The target is an anti-anti-sigma factor from an unclassified Streptomyces.

Target sequence: MTDAPPARILRLSSTLIGPDALKITVRGELDVDSAPEFQDAVAEQLTAHAGLRSLHVDCGGLALCDSMGLSALLMVHRRTSTLGVRLHLEERPPALDRLLTVTGTLEHLTAPPVPPRLPLH

Starting minibinder sequence: SEEEEEKEEEAIMKSLIRLAERHLEMAKESGEYSSRIINAVPRIIKYMKKAKEEYEYSSSERRSEIFLRFQKFFQIFIRYVFDGPEEEKKKRQ

Every structure and outcome described here was computed, and none was measured at the bench.

We began with I12L, which was predicted to leave the binder about as able to bind as before. Ile12, in the binder's first helix, rested against the target's Val102. Leucine kept that contact and also reached Thr103, while the binder's Gln71, Phe74 and Gln75 picked up contacts along the same stretch. Either hydrophobic side chain seemed to suit the spot, and the starting design remained the parent sequence.

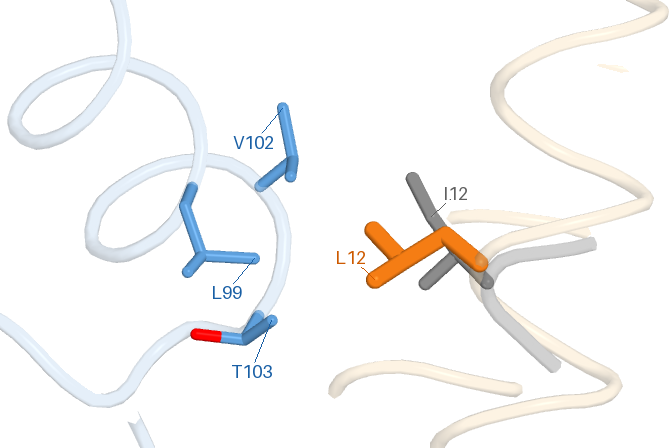
I12L beside target Leu99, Val102 and Thr103, with the old side chain in gray, the new one in orange and the target's residues in blue. Throughout, dashed lines are the polar contacts of just the one model drawn; the text counts only contacts that most of the models share.

From what the model said, F73A likely enhanced binding. Position 73 lies in the binder's third helix, and neither phenylalanine nor alanine made lasting contact with the target, so the contacts did not explain the gain. Ala73 went into the parent sequence.

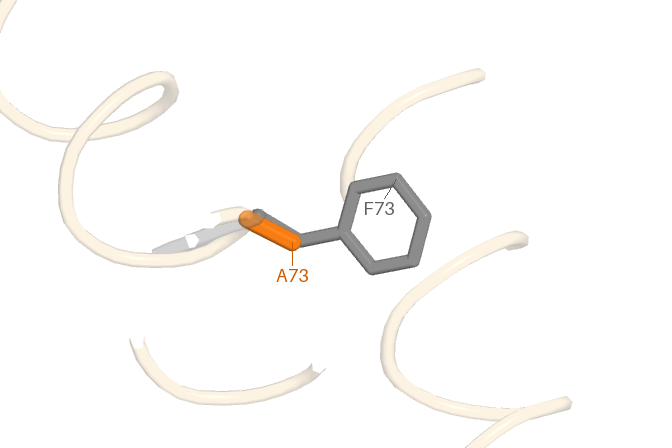
F73A, with no target residue near enough to be drawn.

We then looked at L16E/Q71G, and the predicted call was sharply reduced binding. The binder's Leu16, in the first helix, had leaned on target Thr103, and its Gln71, in the third, had hydrogen bonded to the backbone of Val102. With both replaced, the binder could no longer be placed reliably. Burying a charge is costly, and glycine both removes a bonding side chain and loosens a helix, so either mutation could have been responsible. Neither was kept.

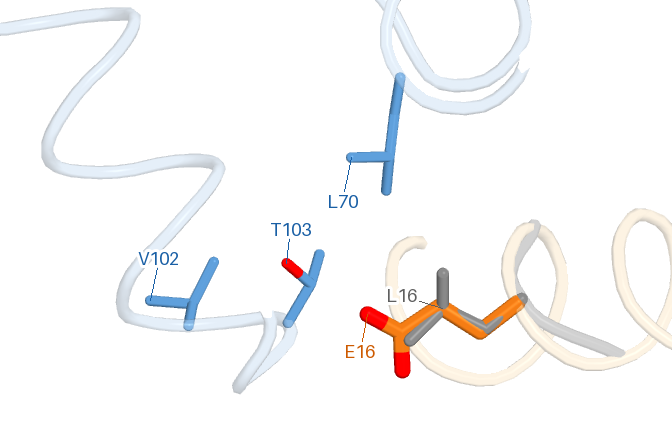
L16E, with the variant laid onto the earlier design's pose, near target Leu70, Val102 and Thr103.

H23Q/Q75K likely made for a much looser binder than the parent sequence. In the first helix, glutamine preserved His23's hydrogen bond to target Ser71 but lost its packing against Met75. In the third, lysine stayed against target Gly104 but lacked Gln75's hydrogen bond to that residue's backbone. Each position gave something up, and this round could not apportion the damage. We dropped the pair.

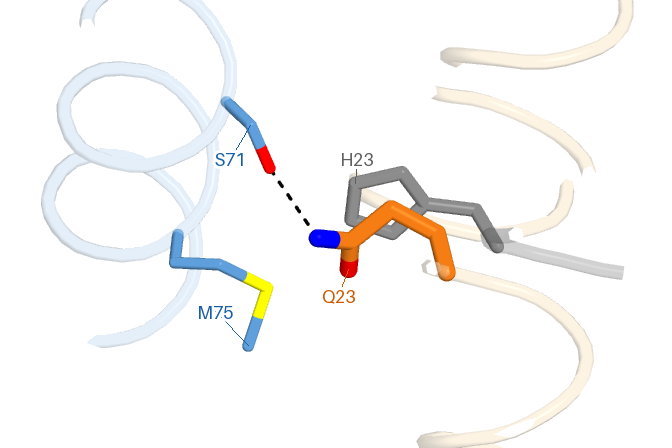
H23Q with target Ser71 and Met75.

The short version for F82Y was likely far worse binding. The binder's Phe82, in the loop after the third helix, lay against the target's Leu74, Met75 and Arg78. Tyrosine held on to Leu74 and Arg78 but traded Met75 for His108. Its only addition is a hydroxyl, which may have been poorly accommodated on this largely greasy surface and nudged the ring away from Met75. Phenylalanine stayed.

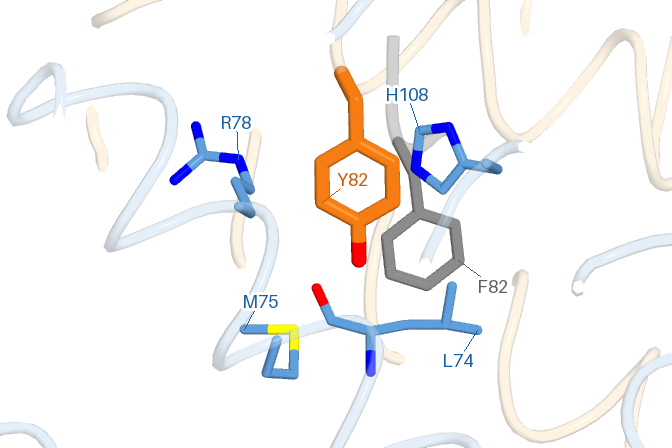
F82Y among target Leu74, Met75, Arg78 and His108.

The I78V variant was predicted to be better able to bind the target. This residue of the binder's third helix touched the target's Leu74 and His108 both before and after, so no new partner accounted for the improvement. Valine is one carbon smaller, and it may have filled the space more comfortably while still reaching both residues. Val78 joined Ala73 in the parent sequence.

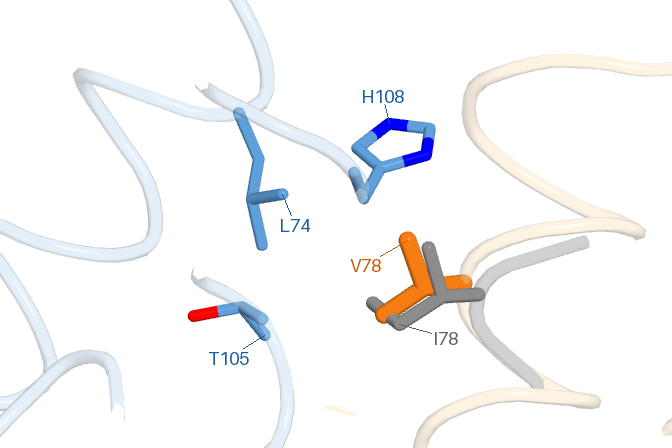
I78V with target Leu74, Thr105 and His108.

According to the model, A40L likely had no real effect on binding. Position 40 sits in the binder's second helix, where alanine did not engage the target and the larger leucine did not either. The extra hydrophobic bulk added nothing to the interface, and we kept alanine.

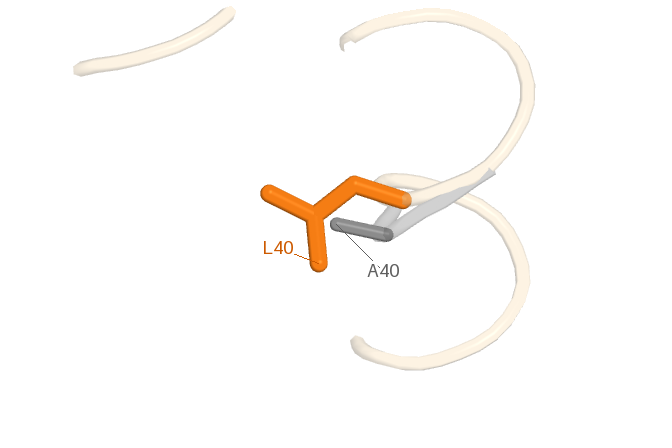
A40L, with no target residue close enough to appear.

Next came I12R/E86M, where the prediction was a large drop in binding. The binder's Ile12 now lay against target Val102 and Thr103, whereas arginine touched Leu99 and Val102. In the fourth helix, methionine gave up Glu86's salt bridge to target Arg78 and found no replacement. The whole binder shifted, bringing its Phe74 against Leu70 and Thr103. A long, charged side chain in a hydrophobic patch was a plausible cause, but it was not tested alone. Both mutations were discarded.

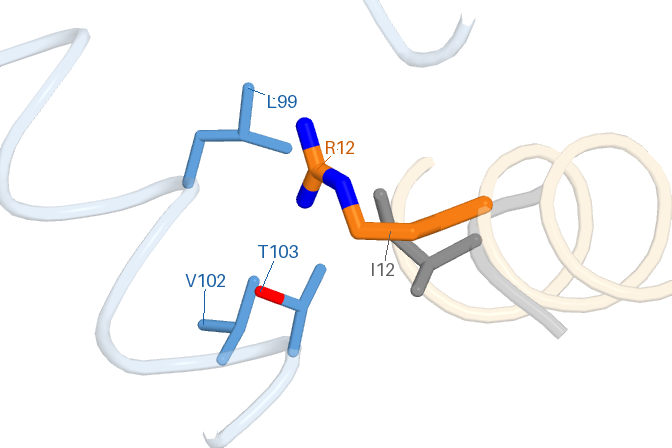
I12R near target Leu99, Val102 and Thr103.

Relative to the parent sequence, L16Y was expected to give a far looser binder. Leucine had nestled against target Thr103, and with tyrosine the model found no dependable arrangement of the complex. This time position 16 had changed alone. Taken with the earlier glutamate variant, the result suggested a snug site with little tolerance for a bulky ring or a polar group. Leu16 remained.

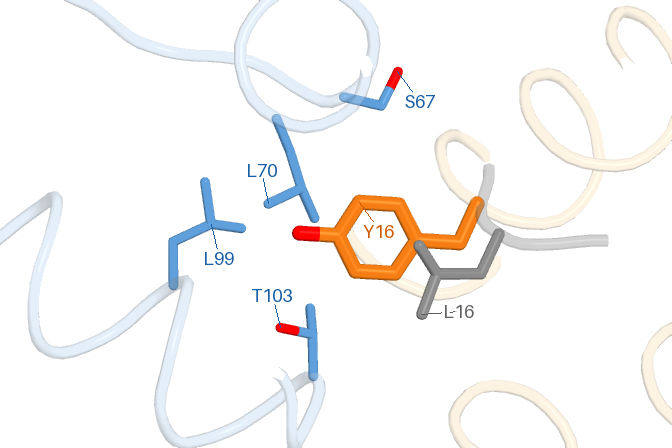
L16Y with target Ser67, Leu70, Leu99 and Thr103.

For D83S/E86A, the short version was likely better binding. Asp83, in the binder's loop after the third helix, had rested against target His108, while serine instead made a backbone hydrogen bond with target Arg78. Ala86 lost the salt bridge to that arginine, and the binder's Pro85 came to lie against target Thr82. The loop seemed to have settled differently, although we could not credit either mutation separately. The Glu86 salt bridge was evidently dispensable in this setting, and both mutations entered the parent sequence.

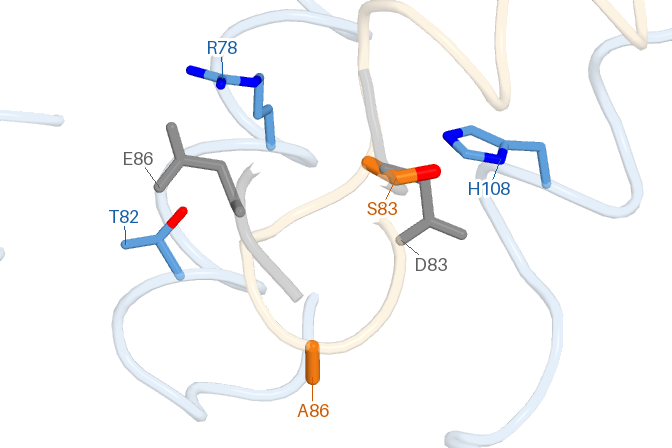
D83S/E86A near target Arg78, Thr82 and His108.

E32N was predicted to leave the binder less able to bind. Glu32, in the loop after the binder's first helix, formed a salt bridge with target Arg78. Asparagine is shorter and uncharged, and it made no persistent contact. Polarity alone apparently could not stand in for the charge pair, so glutamate stayed.

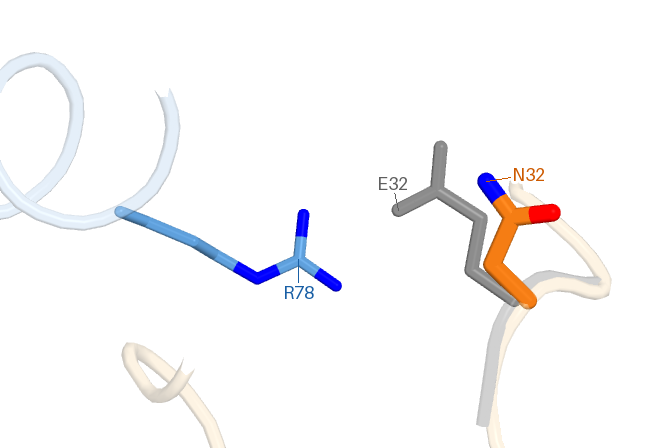
E32N and target Arg78.

By the model's account, E32A likely diminished binding. Alanine, too, surrendered the salt bridge to target Arg78 and touched nothing in its place. With two different neutral residues faring alike, the simplest inference was that this position benefited from a negative charge within reach of the arginine. The parent sequence was unchanged.

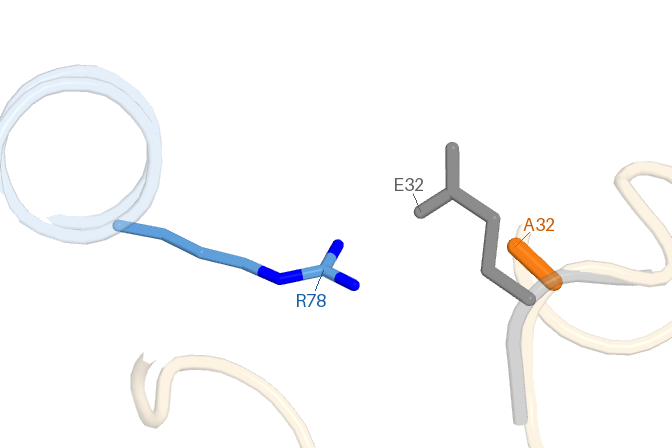
E32A and target Arg78.

When we looked at S83L, the predicted call was greatly reduced binding. Leucine turned to target His108, as aspartate once had, and Ser83's backbone hydrogen bond with target Arg78 disappeared. So did the one from the binder's Val81, along with the contact between its Pro85 and target Thr82. A side chain can govern backbone bonds by influencing a loop's shape, and the small serine probably allowed a shape that leucine did not. We retained Ser83.

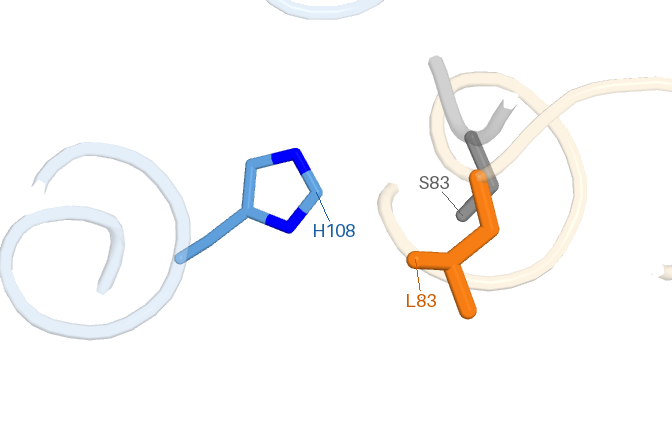
S83L beside target His108.

G84N likely made the binder neither tighter nor looser. Gly84, in the same binder loop, only grazed the target's Arg78, Ser81 and Thr82. Asparagine settled against Ser81 and hydrogen bonded to its backbone. That bond brought no net gain, perhaps because a group at the edge of an interface can bond to water just as well. Glycine was kept.

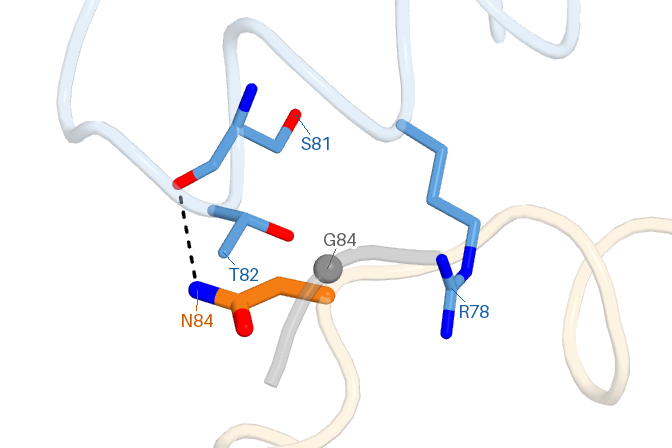
G84N with target Arg78, Ser81 and Thr82.

In brief, G84S/K90R likely brought no change in binding. Serine made firmer contact than glycine with target Ser81 and Thr82, while position 90, in the fourth helix, stayed clear of the target as either lysine or arginine. Elsewhere, the binder's Leu19 gained a contact with Ser67, and its Tyr33 lost a hydrogen bond to Arg78. These differences may have offset one another, and the pair was not carried forward.

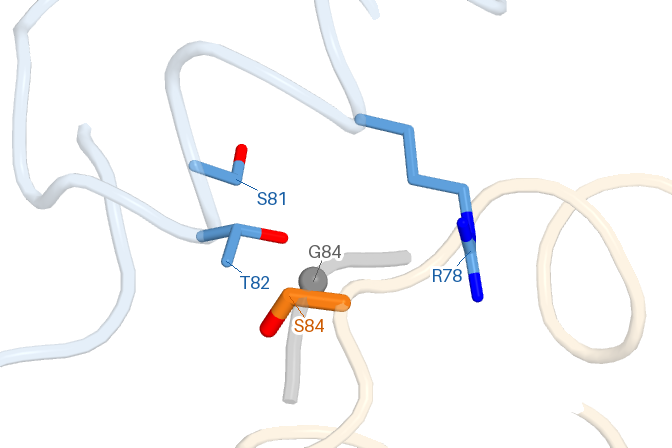
G84S with target Arg78, Ser81 and Thr82.

The E5F variant was expected to bind the target about as well as the parent sequence. Near the start of the binder's first helix, neither glutamate nor phenylalanine held a contact with the target. An aromatic ring without a partner had little to offer, and Glu5 stayed.

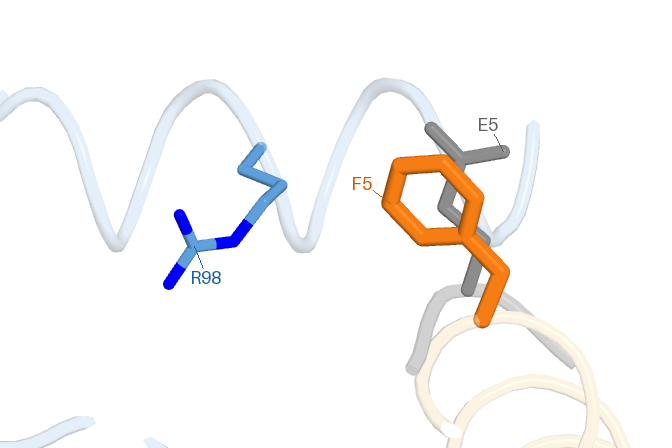
E5F with target Arg98.

From the model's prediction, G84L likely weakened binding. Where glycine had brushed the target, leucine made no stable contact. The backbone hydrogen bonds from the binder's Val81 and Ser83 to target Arg78 were lost, as was Pro85's contact with Thr82, although Leu19 gained one with Ser67. Since asparagine and serine had been tolerated, the loop seemed to accept small polar residues but to be disturbed by a larger hydrophobic one. We stayed with glycine.

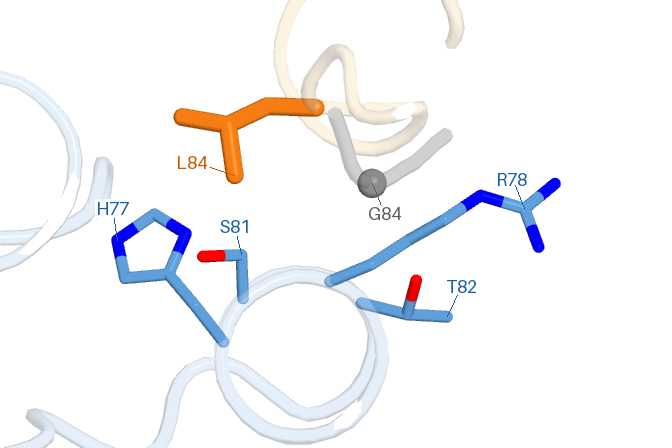
G84L near target His77, Arg78, Ser81 and Thr82.

We also looked at V78A, and the call was a steep predicted loss of binding. Valine had touched both target Leu74 and His108, but alanine reached only His108. The binder's Phe82 gained backbone hydrogen bonds with His77 and His108, which did not make up the difference. The three residues tried at position 78 suggested a best size, with isoleucine a little large and alanine too small to reach Leu74. Valine remained.

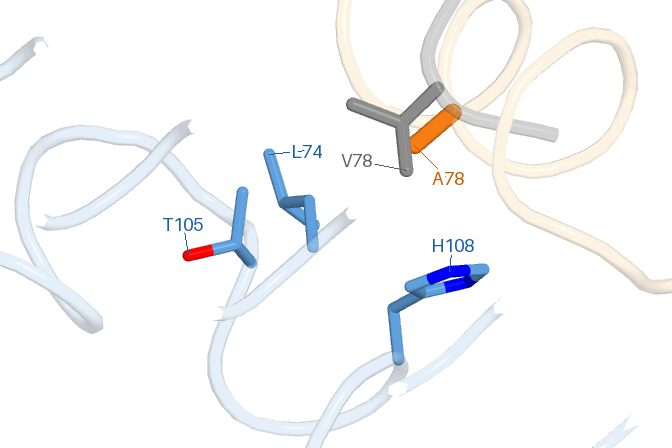
V78A with target Leu74, Thr105 and His108.

Q71R/Q75K likely left the binder no tighter and no looser than the parent sequence. The binder's Gln71 had hydrogen bonded to the backbones of target Thr101 and Val102 and touched Gly104. Arginine kept the Thr101 bond and the Gly104 contact, lost the Val102 bond and added packing against Thr103. Lys75 again touched Gly104 without a hydrogen bond, and the binder's His23 gained packing against Ser71. That Q75K was tolerated here cast suspicion on H23Q for the earlier loss, although the parent and the accompanying mutation both differed. The glutamines were retained.

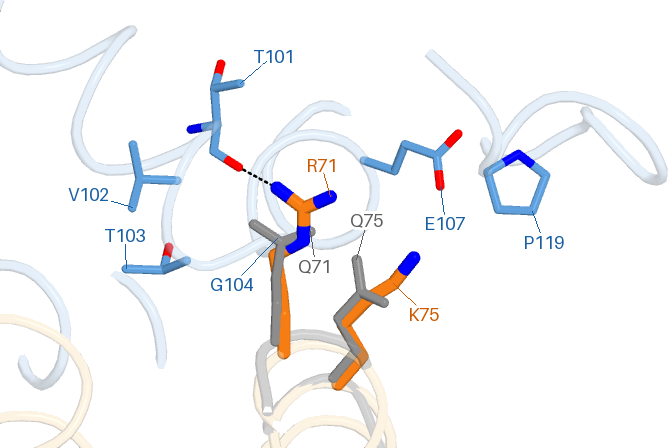
Q71R/Q75K near target Thr101, Val102, Thr103, Gly104, Glu107 and Pro119.

The best design overall carried F73A/I78V/D83S/E86A. It was predicted to bind far better than the starting design, with a confidently modelled interface.

Final sequence: SEEEEEKEEEAIMKSLIRLAERHLEMAKESGEYSSRIINAVPRIIKYMKKAKEEYEYSSSERRSEIFLRFQKAFQIFVRYVFSGPAEEKKKRQ

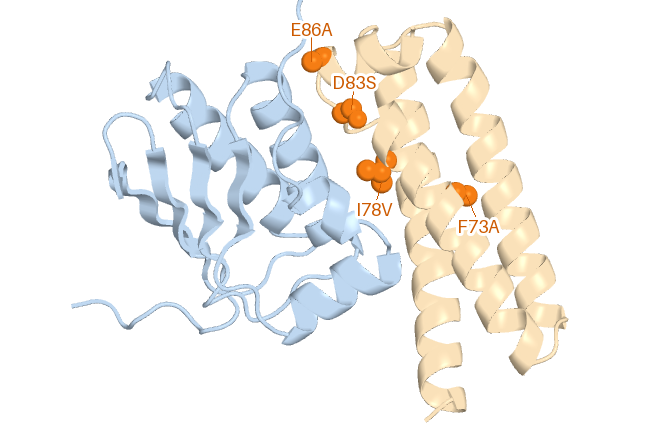
The whole final complex, with the target in pale blue, the binder in pale orange and the side chains that differ from the start as orange spheres.

So what did this target want? The predictions favored closely fitted hydrophobic side chains in two places. Against the target's Val102 and Thr103, the binder needed isoleucine or leucine at position 12 and leucine at 16. Against Leu74, Met75 and His108, it did best with valine at 78 and phenylalanine at 82. The binder's Leu19, Phe67 and Phe74 added packing, and its Glu8 paired with target Arg98, but these were never varied.

Around that core, the predictions favored an acidic residue at binder position 32 to pair with target Arg78, and a loop with serine at 83 and glycine or a small polar residue at 84, so that its backbone could bond to the same arginine. His23 looked worth keeping for its contacts with target Ser71 and Met75, while long polar side chains at 71 and 75 suited the target's backbone from Thr101 to Gly104. Alanine was favored at 73 for reasons the contacts did not reveal, and at 86 it was tested only alongside Ser83.

The predictions argued against tyrosine at binder positions 16 or 82, alanine at 78, leucine at 83 or 84, and a neutral residue at 32. Charges at 12 or 16 also looked unfavorable, though each was seen only together with a second mutation.